Mutating a nanobody against head closure Hc1

The target is head closure Hc1: MAKYDYAGAEKRARKQIDRYGTKYEGVRPAYVYRDESGKEVKVPQGTVSAVGLPVDFGFAEYQNLGVSVGDVKFICYSDDVLKVGDRFTLLGKTFRIKDPRPVAPGGSTIVYRCHMTGV

The starting nanobody, numbered sequentially along its chain: EVQLVESGGGLVQAGDSLRLSCTASGRTLDGYKVAWFRQAPGKEREFVSVIVVAFDITDYADSVRGRFSISADSAKNTVYLQMNSLKPEDTAVYYCAVGPLVTGRGYFNREAYDHWGQGTQVTVSS

All structures and binding outcomes here are computed predictions, not experimental measurements.

1. Q: What does G104→E/Y107→I do in the binder's CDR3? A: The predicted effect is negative. In the template, initially the starting design, G104 hydrogen-bonds through its backbone to target D56 and G70. Y107 lies against target D56, F57 and G58, hydrogen-bonding to the backbones of the first two. The variant cannot be placed reliably, so its contacts are unknown, though an acid near D56 may be unwelcome.

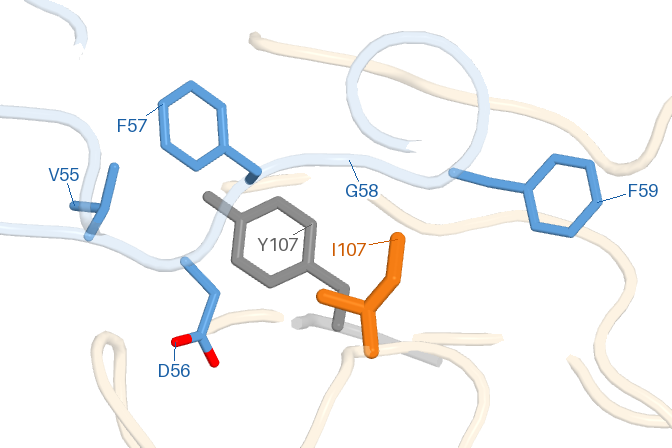
Y107→I beside target D56, F57 and G58, with the old side chain gray, the new one orange and target residues blue. Here and below, any dashes link polar atoms that lie close in one sampled model; the text counts only contacts that most of the models share.

2. Q: How about two arginines, F55→R/G106→R? A: The predicted effect is strongly negative. Binder F55, in CDR2, rests on target Q16, Y20, L53 and I75, while G106, in CDR3, makes a backbone hydrogen bond to target Y62. No dependable pose emerges. A charge may suit that largely hydrophobic patch poorly, or position 106 may lack room.

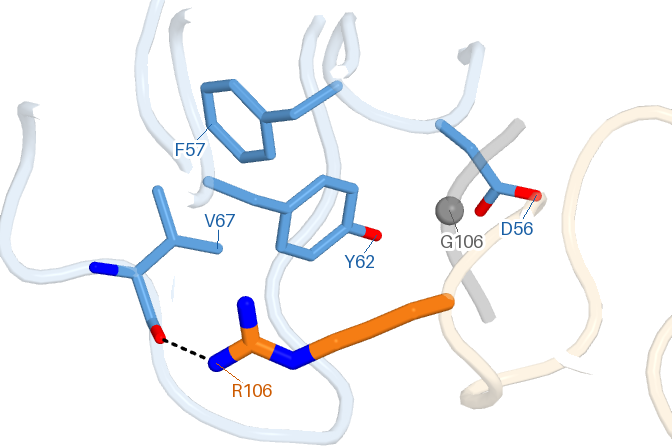
G106→R near target D56, F57, Y62 and V67.

3. Q: And if the pair is G31→F/G106→R? A: Again the predicted effect is strongly negative, with no clear binding geometry. Binder G31, in CDR1, only grazes target Y20. Suspicion falls on the shared arginine at 106, although it is never tested alone.

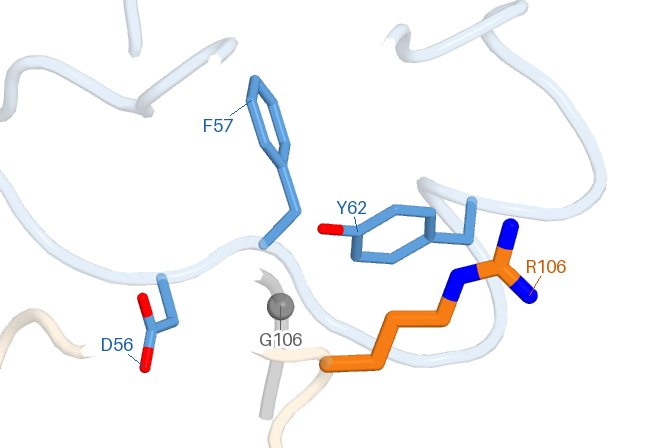
G106→R beside target D56, F57 and Y62.

4. Q: What follows from G106→V/Y107→H? A: A negative effect is predicted. These binder neighbors hold target Y62 and the D56–G58 stretch in the template, but the variant's placement is uncertain. Glycine allows backbone angles that branched valine resists, which could matter in this loop.

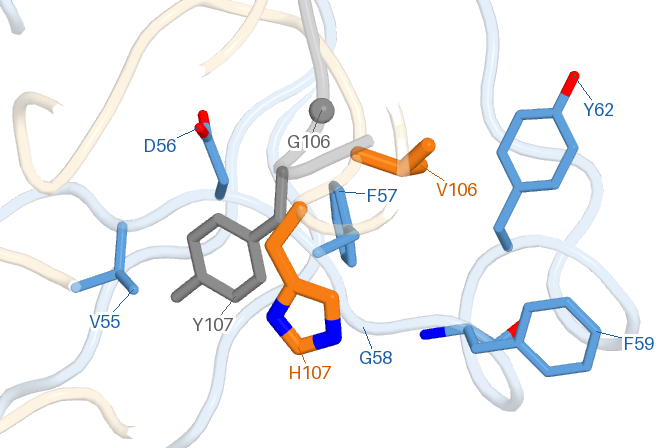
Y107→H/G106→V with target D56, F57, G58 and Y62.

5. Q: What happens with G104→R/Y107→I? A: The predicted effect is negative, and the pose is unresolved. Either charge at binder position 104 has now fared poorly alongside I107. The cause could be losing the glycine that meets target D56 and G70, or adding a branched residue beside target F57.

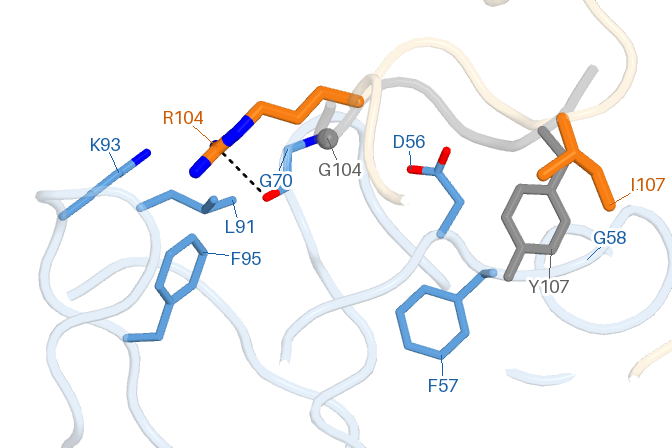
Y107→I/G104→R with target D56, F57, G70 and L91.

6. Q: How does T103→V/G106→L fare? A: Its predicted effect is negative, with no trustworthy pose. Binder T103 hydrogen-bonds to target D56 through both backbone and side chain. Valine has a similar shape but no hydroxyl, so it cannot supply the side-chain bond. The glycine that meets target Y62 is replaced too, so either mutation may be responsible.

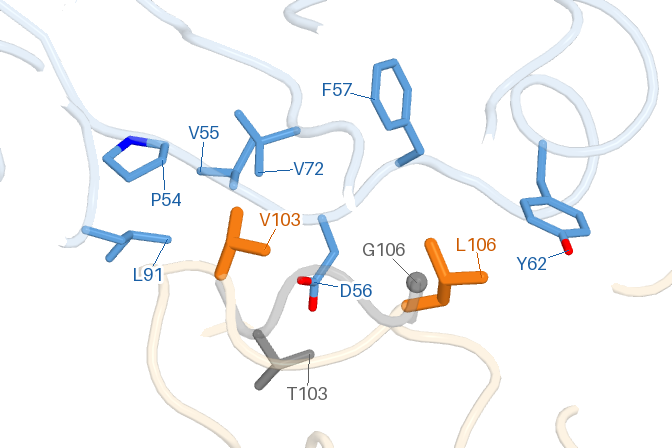
T103→V/G106→L near target V55, D56, F57 and Y62.

7. Q: What about R105→Q/F108→T in CDR3? A: The prediction is a negative effect. Binder R105 merely brushes target D56 and Y62, whereas F108 sits against target G58, F59 and Y62. The new contacts cannot be read reliably, but small, polar threonine is probably a poor substitute for a ring among aromatic neighbors.

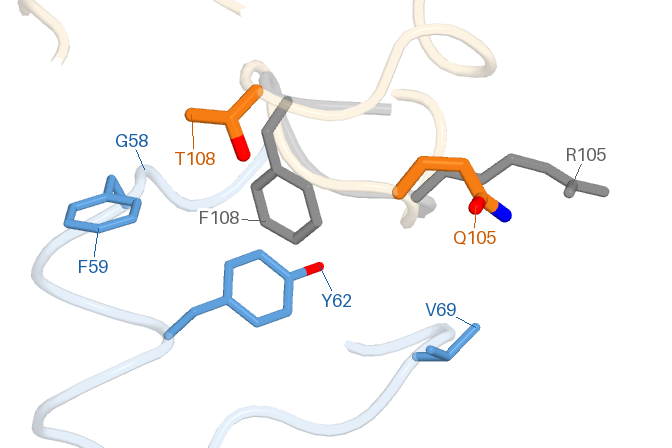
F108→T/R105→Q near target G58, F59, Y62 and V69.

8. Q: What comes of V102→I/F108→R? A: The effect is predicted to be strongly negative, and the variant finds no convincing pose. Binder V102, in CDR3, nestles against target P54, V55, V72 and L91, and isoleucine adds just one carbon. Putting a charge where F108 meets target F59 and Y62 seems the likelier problem.

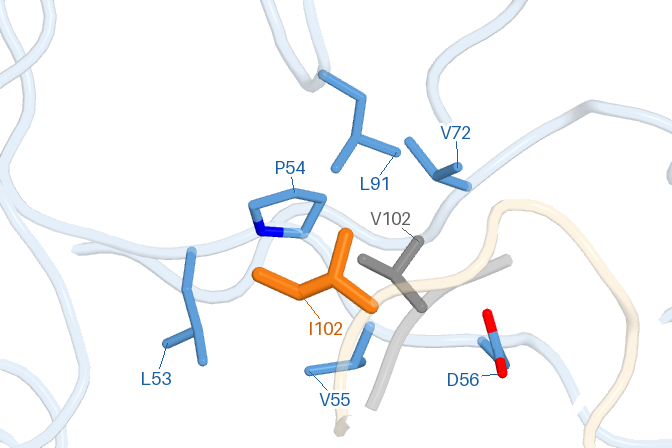
V102→I among target P54, V55, V72 and L91.

9. Q: What does A54→S/Y107→P do? A: The predicted effect is about neutral, so the template stays. In CDR2, S54 keeps alanine's backbone bond to target Q16 and its contact with Y20. P107 loses tyrosine's hydrogen bonds to target D56 and F57, and leans instead on G58, F59 and Y62. Binder F47 and D59 gain packing against target F59, which may compensate. Tyrosine at 107 appears replaceable.

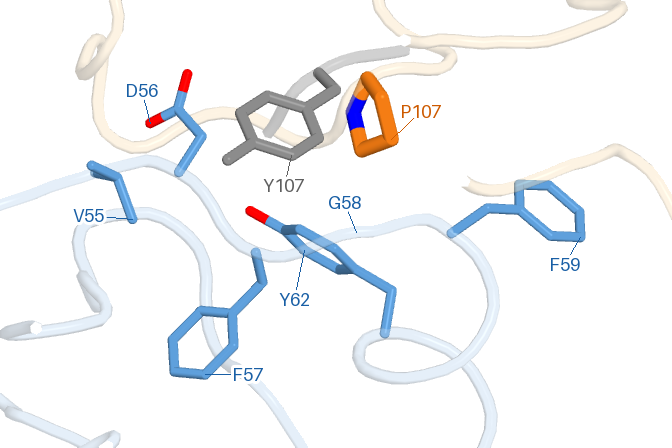
Y107→P beside target D56, F57, G58, F59 and Y62.

10. Q: How does the binder respond to D59→N/F108→V? A: With a strongly negative predicted effect and no reliable placement. In the template, binder D59 of CDR2 hydrogen-bonds to the backbone of target F59, and F108 touches the same residue. Polar, charged and aliphatic replacements at 108 have all fared poorly, suggesting that the ring matters, though each comes with another mutation.

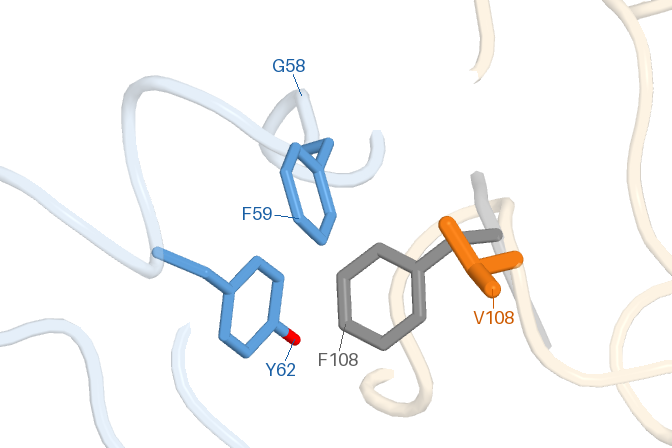
F108→V against target G58, F59 and Y62.

11. Q: What about I57→A/D59→P in CDR2? A: Here the predicted effect is negative, and the pose is in doubt. Binder I57 has no consistent target contact in the template. Proline cannot reproduce the aspartate's bond to the backbone of target F59, and it may also distort the binder's own strand.

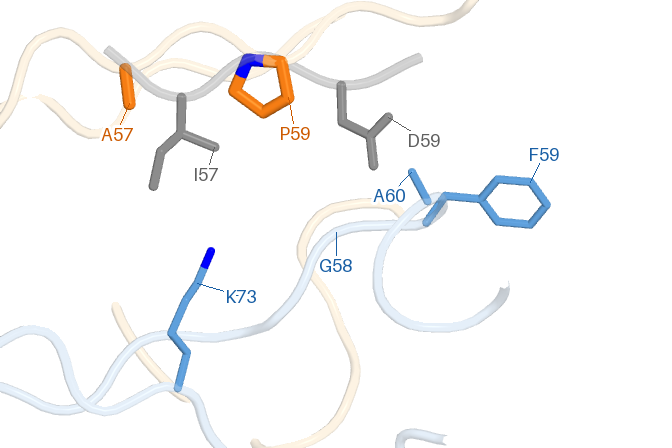
D59→P/I57→A near target G58, F59, A60 and K73.

12. Q: What happens with V102→I/Y107→E? A: The predicted effect is positive, and this variant becomes the template. I102 keeps target P54 and V55, exchanging V72 and L91 for D56. E107 loses one hydrogen bond, to target D56, but preserves the packing along D56–G58 and the backbone pairing with F57. Binder F55 gains target I17, while G104 loses its bond to target G70. These mixed changes do not clearly explain the gain.

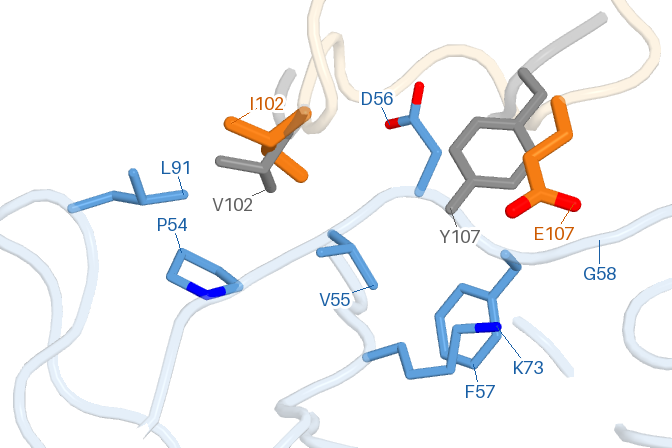
V102→I/Y107→E along target P54, V55, D56, F57 and G58.

13. Q: What does A54→V/I102→A do to this template? A: A positive effect is predicted, and both mutations carry forward. V54 retains its contacts with target Q16 and Y20 and adds packing on Q16. A102 still touches target P54 and V55 but releases D56. Binder G104 regains its bond to target G70, and F108 its contact with G58. A smaller residue at 102 may let CDR3 settle, although V54 could equally account for the gain.

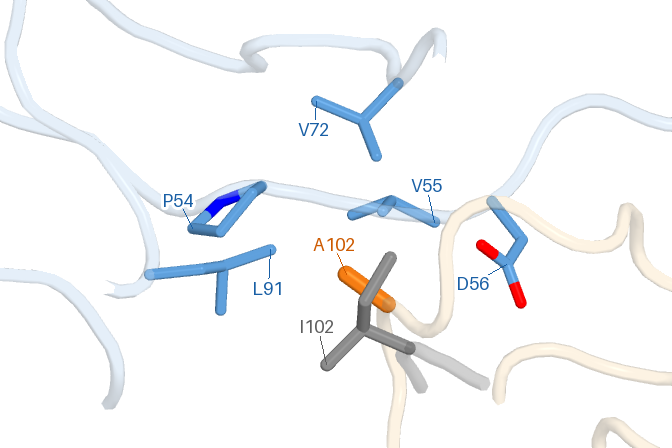
I102→A near target P54, V55, D56, V72 and L91.

14. Q: And G104→R/R105→Q, which shifts an arginine by one position? A: The predicted effect is strongly negative. R104 keeps glycine's backbone bonds to target D56 and G70 and adds packing on G70, V72, L91, K93 and F95. However, it brings a positive charge close to target K93, and repulsion may outweigh the added contact. Q105, like the arginine before it, only skims target D56 and Y62.

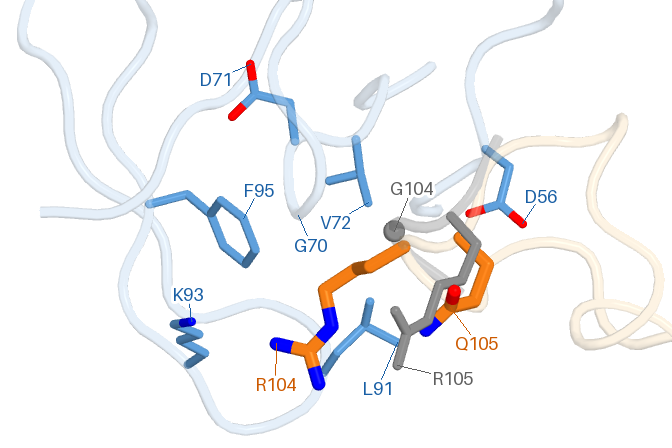
G104→R/R105→Q with target D56, G70, V72, L91, K93 and F95.

15. Q: How does D30→P/T103→N fare? A: Its effect is predicted to be negative. In CDR1, P30 still touches target Y20 but gives up aspartate's hydrogen bond to it and the salt bridge with target R19. N103 keeps only the backbone bond to target D56. Lost polar contacts plausibly explain the result, and neither replacement tried for T103 supplies its side-chain bond.

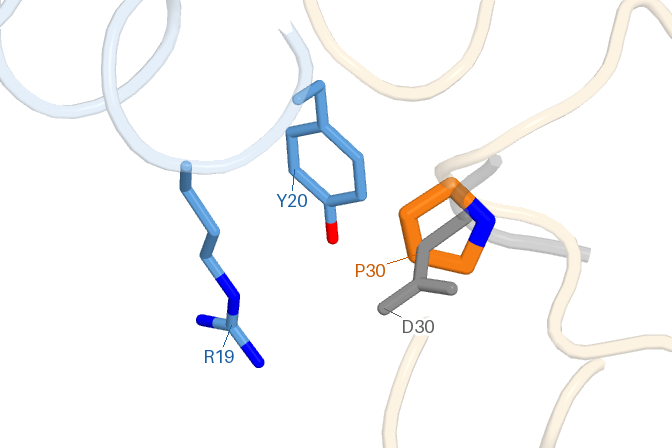
D30→P beside target R19 and Y20.

16. Q: What follows from F55→G/L101→N? A: The predicted effect is positive, making this the new template. Binder F55 rests on target Q16, I17, L53 and I75, whereas G55 makes only glancing contact with Q16 and Y20. In CDR3, N101 preserves leucine's backbone pairing with target D56. Binder V52 now reaches target V55, and A102 reaches V72, while D30 loses its hold on target R19 and Y20. Removing the ring may let the binder reseat against the target's strands, but the contribution of N101 cannot be separated.

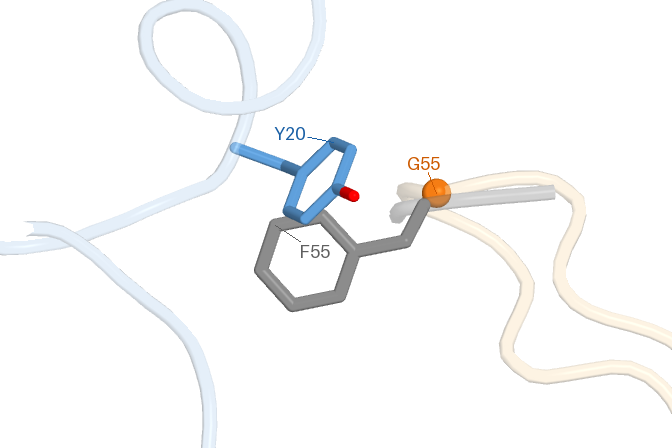
F55→G near target Y20, with the old binder laid onto the new pose.

17. Q: What does V54→W/G55→A do? A: The predicted effect is negative. V54 touches only target Y20 in this template, while W54 also contacts Q16 and L53 and makes a backbone bond to Q16. A55 has no lasting target contact. Binder V52 and A102 lose their packing on target V55 and V72, so added bulk in CDR2 may undo the previous seating.

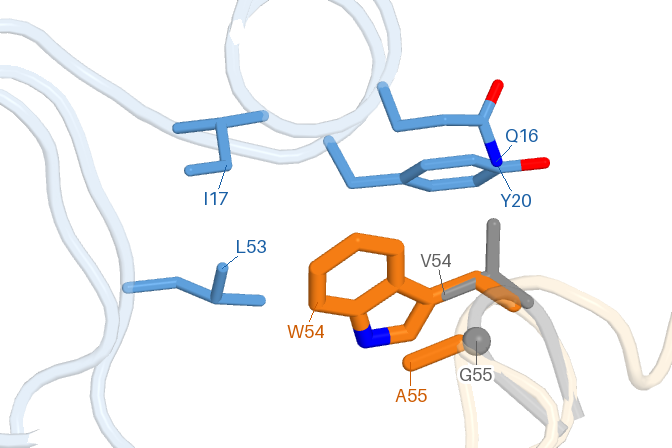
V54→W/G55→A near target Q16, I17, Y20 and L53, with the old binder laid onto the new pose.

The best design is variant 16, which carries A54→V/F55→G/L101→N/V102→A/Y107→E. It has a confidently modelled interface and is predicted to bind far better than the start: EVQLVESGGGLVQAGDSLRLSCTASGRTLDGYKVAWFRQAPGKEREFVSVIVVVGDITDYADSVRGRFSISADSAKNTVYLQMNSLKPEDTAVYYCAVGPNATGRGEFNREAYDHWGQGTQVTVSS

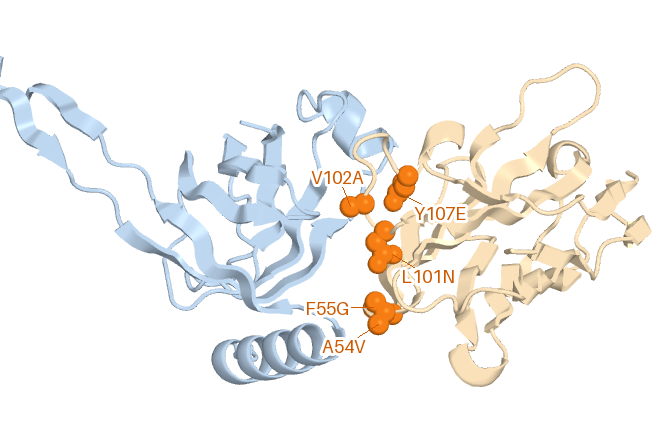
The final complex, with the target pale blue, the binder pale orange and side chains that differ from the start as orange spheres.

What does this target want? The predictions favor a binder centered on target D56, which takes a salt bridge from binder K33, backbone bonds from N101, T103 and G104, and a side-chain bond from T103. They favor glycine at binder positions 104 and 106, bonding to target G70 and Y62, and phenylalanine at 108 against target G58, F59 and Y62. Position 107 accepts glutamate, pairing through its backbone with target F57. Modest hydrophobic side chains suit the rest: binder A102 on target P54, V55 and V72, V52 on V55, V54 on Y20, and I57 on I75, with glycine at binder position 55.

The predictions disfavor a positive charge near target K93, added bulk at binder 54 and 55 in the final pose, and replacing binder D59, T103, G104, G106 or F108. Because mutations always come in pairs, each single-position preference remains an inference.